# Side-chain swaps in a minibinder for a Vibrio anguillarum EAL domain-containing protein

The target is an EAL domain-containing protein from Vibrio anguillarum.

Target sequence: MGLFHCASNWYLIIYFYLKFRNYKNSIQGLILKGIKDKQFIPYYQAILDSREERVVGYEILVRWCKGKEMVPPNEFVGPAETSGLIIQITNQIIKKVIDDLEQFDVQQWVSINIVPAHIESGGLAETLKELNWPTTKQIHFEITERTPFINIENAGRALSHLMAKGYKSKLMILGQTTVVTHIYKILVFLVLK

Starting binder: MREFSQRVGRFRITARYDPEDGDVSVEAVQILDDGREVPVPVNDVRREDNRIRAEIDFSLFRP

The predicted pose of the binder on its target:
Amino acid sequence: MGLFHCASNWYLIIYFYLKFRNYKNSIQGLILKGIKDKQFIPYYQAILDSREERVVGYEILVRWCKGKEMVPPNEFVGPAETSGLIIQITNQIIKKVIDDLEQFDVQQWVSINIVPAHIESGGLAETLKELNWPTTKQIHFEITERTPFINIENAGRALSHLMAKGYKSKLMILGQTTVVTHIYKILVFLVLK
Amino acid sequence: MREFSQRVGRFRITARYDPEDGDVSVEAVQILDDGREVPVPVNDVRREDNRIRAEIDFSLFRP
Repeated sequence: MGLFHCASNWYLIIYFYLKFRNYKNSIQGLILKGIKDKQFIPYYQAILDSREERVVGYEILVRWCKGKEMVPPNEFVGPAETSGLIIQITNQIIKKVIDDLEQFDVQQWVSINIVPAHIESGGLAETLKELNWPTTKQIHFEITERTPFINIENAGRALSHLMAKGYKSKLMILGQTTVVTHIYKILVFLVLK
Repeated sequence: MREFSQRVGRFRITARYDPEDGDVSVEAVQILDDGREVPVPVNDVRREDNRIRAEIDFSLFRP
């Protein structure tokens, strides 16, 4: 075997090793390891009304717990959204929330933040089908607007499926949350502004 | 100070607030099967008008 052949193979091995190591140390690599190790947990922000003197519901907050340290959300949420890893994180959070609702017999609704891509990919529907939670009206999805819907017709079909199953969805429009009742009209409005 | 308490599944949440200023506190306990009550951590309590928000960490009590 010639020296050039040995050097080329050795160089490629070193090159791919260094690329792999750099990825593992990147924020995306750390997030992926956090997903594997189930380091992303739900925190519950209870919402109470002092006039009605009752608990209204809960907003689910995602926290990244690495050992005893909690990673601030502003350090990982953006990178997770850009890489698409937020979808895997959110799927794990949904599963953990459902377990908590059952274990602790919580009857109030919970609101879970999701990105448009999670809806459009069909991944949200697949996760919900696997979980088969019977009280679908208890689960609210708040759709973030940091990234837009890419395929409006596909998004409309996916949102219609969620509504037909009894899930509630909320959109942020001009800084206000809107309950999704007429999906196509809302989506057309968002596109035309 | 005014106070209200509500059982929410296996938890009891108690809010104390002053209608005239912004003072607010929230406490939570888990009610076990034998009736014992175990404190649940509550953080980042804040009030905006009639809405009170409090972060409750249920993760410490998962099996």

All structures and binding outcomes here are computed, not measured.

## Trial 1: phenylalanine 4 to tyrosine, arginine 51 to tyrosine, serine 59 to glutamine, phenylalanine 61 to leucine

The starting binder is the first template, the best design so far. Its Phe4 rests against target Leu48, Glu53 and Arg54, and its Arg51 pairs with target Asp49. Binder Ser59 makes little contact, while Phe61 meets target Gln103 and Phe104. What do these four swaps do?

The modelled interaction gets much weaker. No reliable bound structure emerges, so no single swap can be blamed.

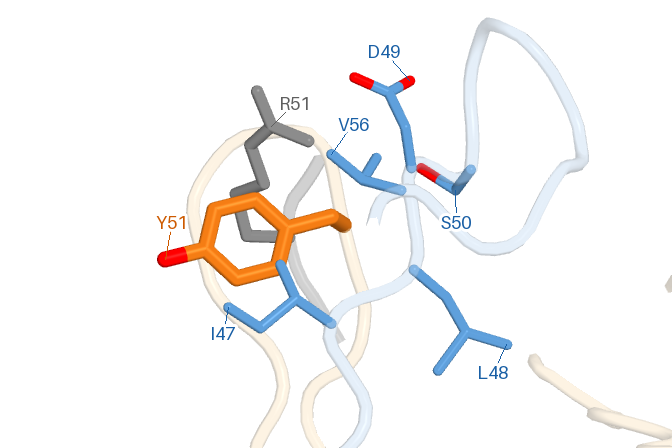
Arginine 51 to tyrosine, overlaid on the template's pose near target Ile47, Asp49 and Ser50, with the old side chain gray, the new one orange and target residues blue. These views use one predicted model apiece and draw its polar contacts as dashes; the text counts only contacts that most of the models share.

## Trial 2: glutamate 55 to tyrosine, phenylalanine 58 to isoleucine

Binder Glu55 touches target Tyr43 and forms a salt bridge with target Arg63. The binder's loop residue Phe58 lies against target Tyr44 and Tyr58. How do tyrosine and isoleucine compare?

They come out behind in the prediction. Binder Tyr55 touches target Tyr43, Tyr44 and Leu61 but gives up the salt bridge, and Ile58 reaches only target Tyr44. Binder Arg10 also loses its hydrogen bonds to target Gln103 and Phe104. The lost polar contacts may outweigh the added packing.

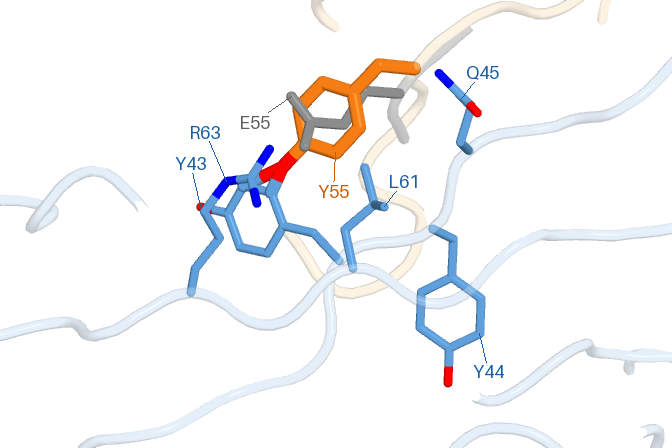
Glutamate 55 to tyrosine, beside target Tyr43, Tyr44, Leu61 and Arg63.

## Trial 3: arginine 10 to alanine, phenylalanine 11 to valine, isoleucine 56 to valine, arginine 62 to leucine

Binder Arg10 and Phe11 both touch target Phe104, Ile56 sits on target Ala46, and Arg62 pairs with target Asp100. What happens with smaller side chains at all four?

The change is computed to be highly unfavorable, and the binder's placement becomes uncertain. Lost packing and a lost charge pair could both contribute.

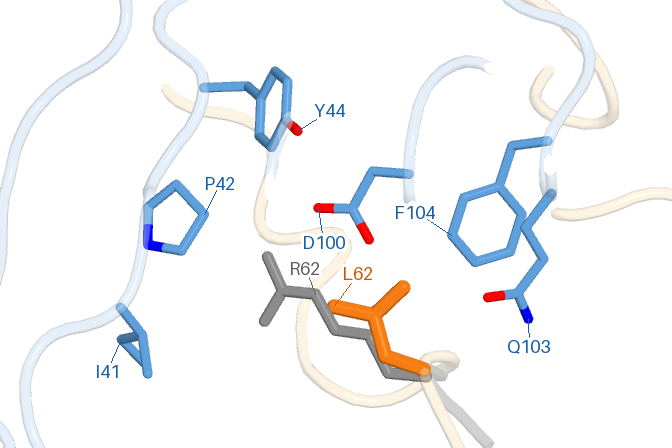
Arginine 62 to leucine, overlaid on the template's pose near target Pro42, Asp100 and Phe104.

## Trial 4: arginine 62 to tryptophan

In the binder's terminal loop, Arg62 lies against target Pro42 while pairing with Asp100. What does a large aromatic ring do here?

It is predicted to diminish binding sharply, leaving no dependable pose. Tryptophan offers surface but no positive charge, so this lone swap suggests that the salt bridge matters, though the ring may also fit poorly.

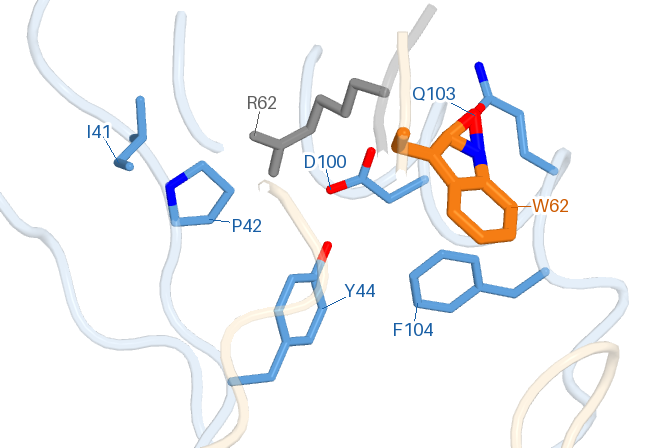
Arginine 62 to tryptophan, near target Pro42, Tyr44 and Asp100.

## Trial 5: phenylalanine 4 to tyrosine, arginine 53 to glutamine

Binder Phe4 covers target Leu48, Glu53 and Arg54. On the binder's pairing strand, Arg53 hydrogen-bonds to target Gln45, touches Ile47 and forms a salt bridge with Glu59. How does the design take an added hydroxyl and one less charge?

It falls far behind in the prediction, with no trustworthy complex. Glutamine cannot form the salt bridge, but the tyrosine may contribute too.

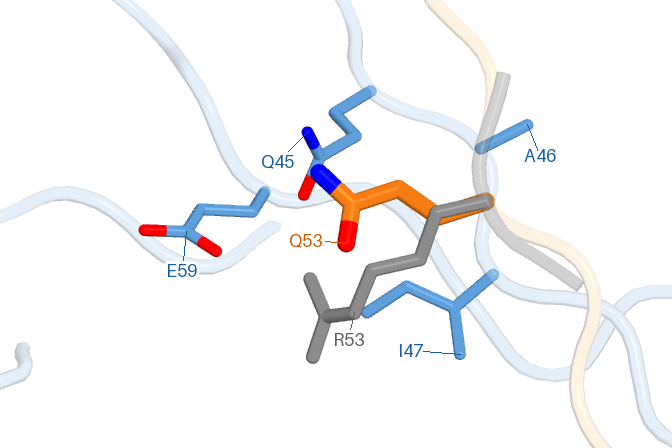
Arginine 53 to glutamine, overlaid on the template's pose near target Gln45, Ile47 and Glu59.

## Trial 6: glutamine 6 to asparagine, serine 59 to asparagine

From the binder's first strand, Gln6 touches target Arg54 and Val55 and hydrogen-bonds to the Val55 backbone. Binder Ser59 only grazes target Ile41 and Tyr43. What follows from two asparagines?

The pair is predicted to be strongly deleterious, and the docking is unresolved. Asparagine is one carbon shorter than glutamine and may fall short of the target backbone, although neither swap is tested alone.

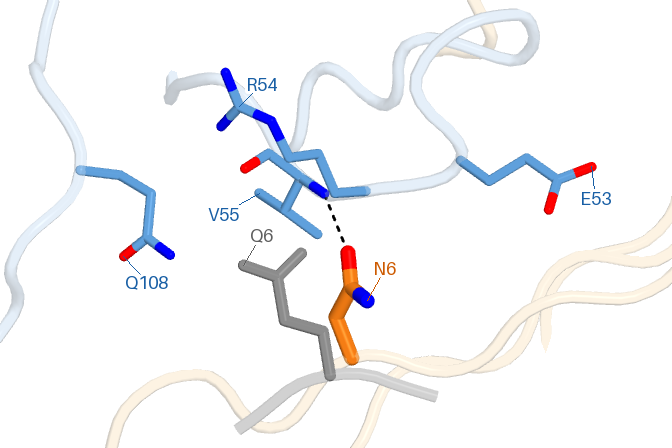
Glutamine 6 to asparagine, near target Arg54 and Val55.

## Trial 7: phenylalanine 4 to tyrosine, isoleucine 13 to valine

Binder Phe4 contacts target Leu48, Glu53 and Arg54, while Ile13, on the second strand, contacts target Val55 and Tyr58. What comes of adding a hydroxyl to one and trimming a methyl from the other?

The modelled interaction weakens greatly, and no clear pose remains. Every variant with binder Tyr4 has fared this way, hinting that a hydroxyl is unwelcome near target Leu48, but each carries other swaps.

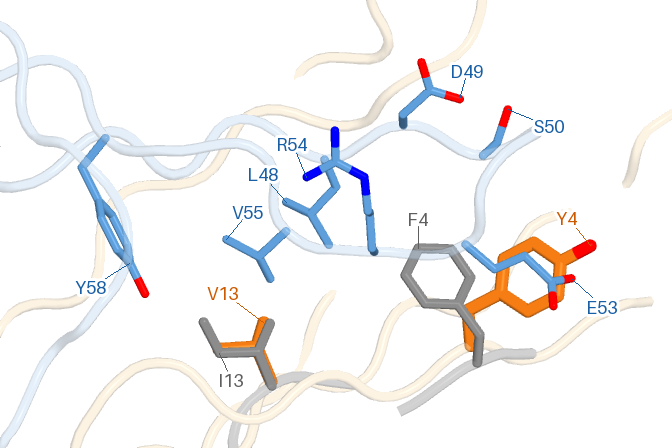
Phenylalanine 4 to tyrosine and isoleucine 13 to valine, overlaid on the template's pose near target Leu48, Val55 and Tyr58.

## Trial 8: asparagine 50 to proline, isoleucine 52 to threonine

The backbone of binder Asn50, in a loop, hydrogen-bonds to target Ser50. Binder Ile52 meets target Leu48 through both backbone and side chain. How do proline and threonine fit?

They are computed to be very unfavorable, yielding no credible bound structure. Proline lacks a backbone NH and threonine is less hydrophobic than isoleucine, so either might disturb this end of the strand pairing.

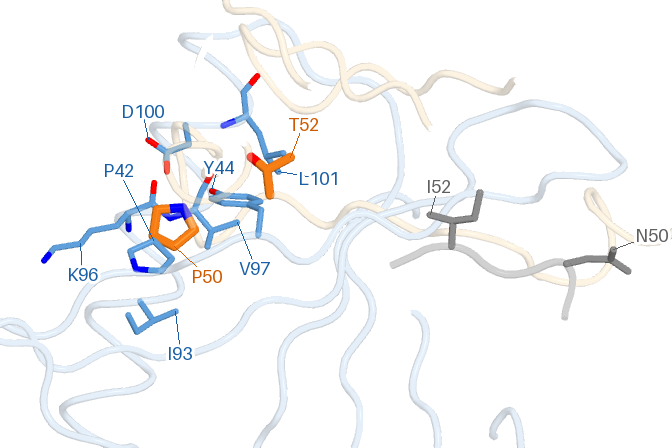
Asparagine 50 to proline and isoleucine 52 to threonine, overlaid on the template's pose, with target Pro42, Tyr44 and Asp100 among the residues drawn.

## Trial 9: isoleucine 52 to alanine

Binder Ile52 both hydrogen-bonds to and leans on target Leu48. What if its side chain shrinks to a methyl?

Predicted binding drops steeply, and the pose becomes unreliable. Alanine could still make the backbone bond, so the larger side chain probably matters for packing against the target or supporting the binder's own strand.

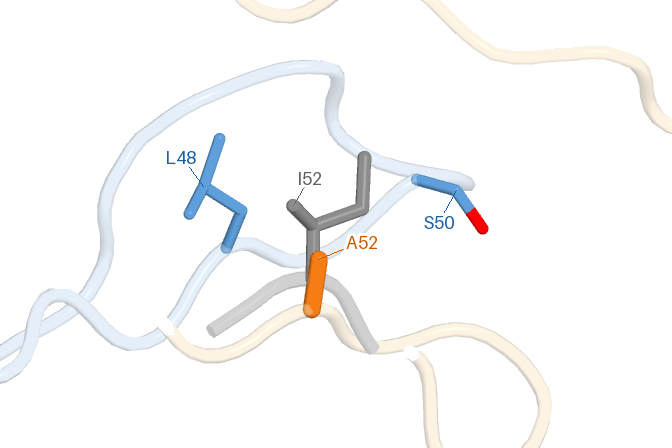
Isoleucine 52 to alanine, near target Leu48 and Ser50.

## Trial 10: isoleucine 56 to leucine

At the end of the pairing strand, binder Ile56 shares a backbone hydrogen bond with target Tyr44 and sits on Ala46. Does moving the side chain's branch point matter?

The swap is predicted to be beneficial, and this design becomes the template. Leu56 keeps both contacts, and neighboring binder Glu55 now touches target Leu61. Leucine's shape may let the strand settle better, though the contacts explain little.

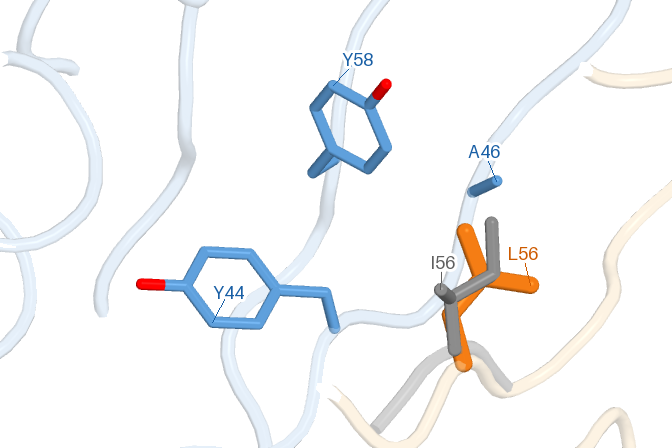
Isoleucine 56 to leucine, beside target Tyr44, Ala46 and Tyr58.

## Trial 11: valine 8 to serine, aspartate 23 to proline

Binder Val8, on the first strand, touches target Val55 and Gln108, while Asp23 has no lasting target contact. What do serine and proline bring?

The modelled interaction gets stronger, and both swaps join Leu56 in the template. Binder Ser8 hydrogen-bonds to target Tyr58 and Gln108, and binder Ile13 regains contact with that tyrosine. A small hydroxyl may suit these polar neighbors, but Pro23, still away from the target, could help by stiffening the binder.

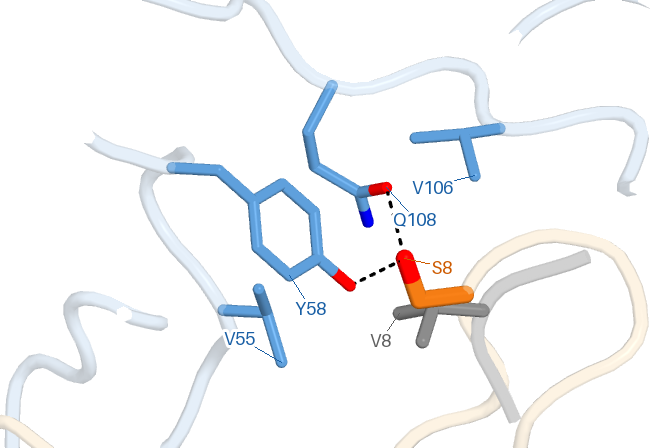
Valine 8 to serine, among target Val55, Tyr58 and Gln108.

## Trial 12: phenylalanine 11 to tyrosine

On the second strand, binder Phe11 rests on target Phe104. What does a hydroxyl on its ring change?

The variant comes out behind in the prediction. Tyr11 hydrogen-bonds to target Tyr58 and touches it and Val106, but leaves Phe104. The aromatic contact seems worth more than the new hydrogen bond.

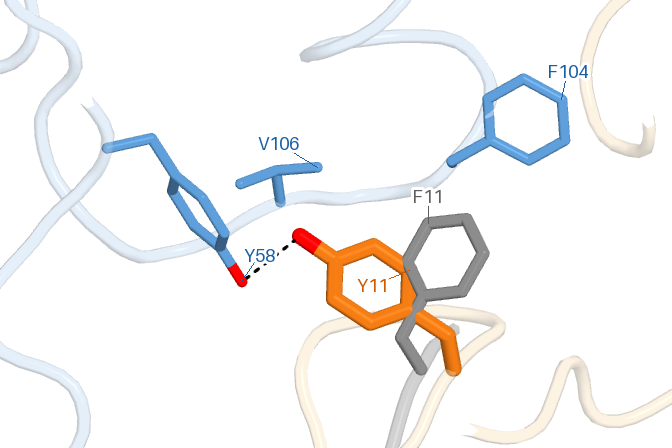
Phenylalanine 11 to tyrosine, among target Tyr58, Phe104 and Val106.

## Trial 13: phenylalanine 11 to isoleucine, aspartate 49 to asparagine, alanine 54 to leucine, serine 59 to threonine

Binder Phe11 contacts target Phe104, and Ala54 pairs its backbone with target Ala46. Binder Asp49 and Ser59 just brush target Ser50 and Tyr43, respectively. Where does this combination land?

It is predicted to be markedly deleterious. Yet binder Ile11 still touches target Phe104, Leu54 adds packing on target Ala46 and Leu48, and Thr59 reaches target Ile41. Binder Ser8 trades its bond to target Tyr58 for one to the Gln107 backbone. These contacts do not account for so large a drop.

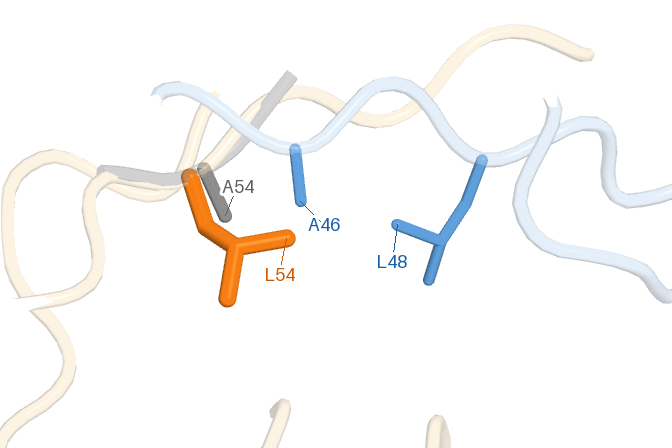
Alanine 54 to leucine, beside target Ala46 and Leu48.

## Trial 14: serine 8 to leucine, alanine 15 to valine, isoleucine 52 to leucine, arginine 62 to glutamate

Binder Ser8 hydrogen-bonds to target Tyr58 and Gln108. Binder Ala15 skims target Leu48, Ile52 bonds to that residue's backbone, and Arg62 engages target Pro42 and Asp100. How does this set fare?

The modelled interaction gets far weaker, with no convincing pose. Binder Glu62 would put a negative charge beside target Asp100, a plausible cause given trial 4, though the other swaps may contribute.

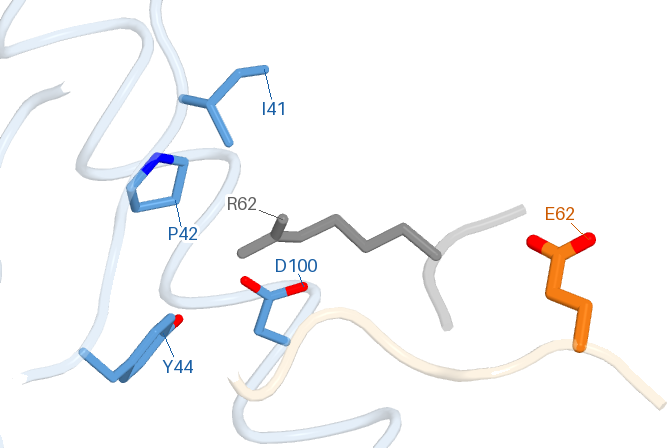
Arginine 62 to glutamate, overlaid on the template's pose near target Pro42 and Asp100.

## Trial 15: alanine 15 to isoleucine, proline 63 to arginine

Binder Ala15 hardly reaches target Leu48, and the terminal Pro63 hardly reaches target Gln103. What do longer side chains do?

Together they are computed to be unfavorable. Binder Ile15 now presses on target Leu48, and binder Arg63 touches target Gln103 and hydrogen-bonds to it through its own backbone. However, binder Ile13 loses target Val55, so the extra bulk at 15 may displace its strand.

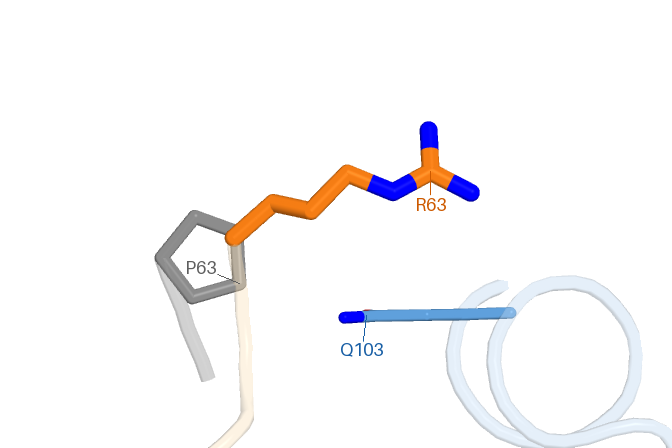
Proline 63 to arginine, beside target Gln103.

## Trial 16: serine 8 to leucine, glutamine 30 to methionine, aspartate 44 to asparagine, proline 63 to arginine

Binder Ser8 bonds to target Tyr58 and Gln108, while Gln30 and Pro63 only graze target Phe104 and Gln103, respectively. Binder Asp44 has no stable target contact. What is the net effect?

The set is predicted to boost binding, and all four swaps enter the template. Binder Leu8 exchanges the hydrogen bonds for packing on target Val55, Met30 settles on target Phe104, and binder Arg63 again engages target Gln103. Binder Asn44 stays off the interface. Better hydrophobic coverage is a plausible reason, but no swap earns the credit alone, and Leu8 and Arg63 each appeared in a losing variant.

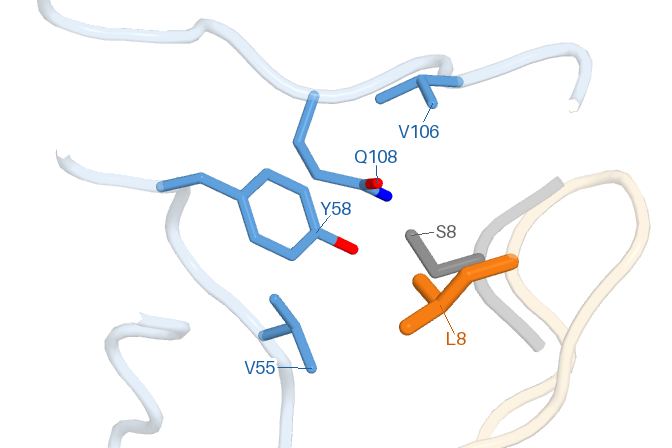
Serine 8 to leucine, among target Val55, Tyr58 and Gln108.

## Trial 17: leucine 8 to isoleucine, alanine 54 to glutamate

Binder Leu8 lies on target Val55, and Ala54 shares a backbone hydrogen bond with target Ala46. How do an isomer and an acid behave here?

They come out far behind in the prediction, without a reliable pose. Binder position 54 faces target Ala46 and Leu48, where a charge could be costly and leucine's bulk also accompanied a large drop. Ile8 may share the blame.

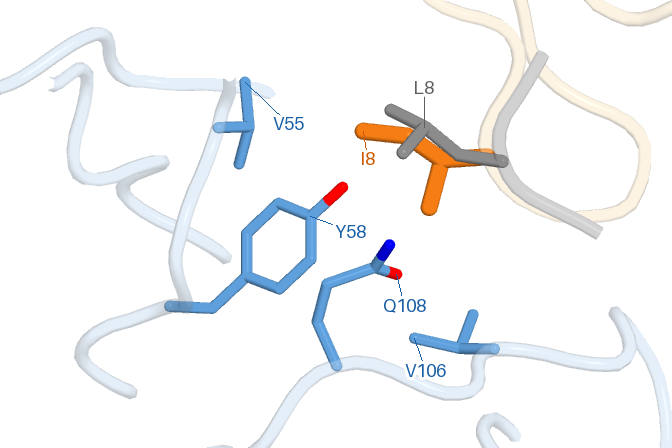
Leucine 8 to isoleucine, near target Val55, Tyr58 and Gln108.

## The best design and what the target wants

The design from trial 16 is the best overall, far ahead of the start in predicted binding and with a confidently modelled interface. It carries Leu8, Pro23, Met30, Asn44, Leu56 and Arg63.

Final binder: MREFSQRLGRFRITARYDPEDGPVSVEAVMILDDGREVPVPVNNVRREDNRIRAELDFSLFRR

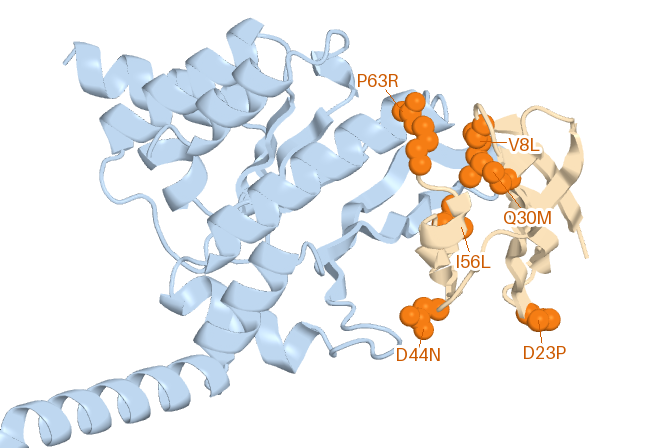
The final complex, with the target pale blue, the binder pale orange and the side chains that differ from the start as orange spheres.

The predictions favor a binder whose residues 50, 52, 54 and 56 pair their backbones with target Ser50, Leu48, Ala46 and Tyr44. Single swaps support isoleucine over alanine at binder position 52 and leucine over isoleucine at 56. A small residue appears best at 54, on less direct evidence.

They also favor hydrophobic cover for target Phe104, supplied by binder Phe11, Met30, Phe58 and Phe61, and for the Leu48 and Val55 region, supplied by binder Phe4, Leu8 and Ile13. Binder position 8 accepts serine too, while Gln6 reaches the target backbone. Among the charged residues, binder Arg62 opposite target Asp100 has the firmest support, and the best design also keeps binder Arg53 by target Glu59 and binder Glu55 by target Arg63.

The clearest things to avoid, by prediction, are replacing binder Arg62, shrinking Ile52 and adding a hydroxyl to Phe11. Tyrosine at binder position 4, bulk at 15 and bulk or charge at 54 are also suspect, although each is tested only alongside other swaps.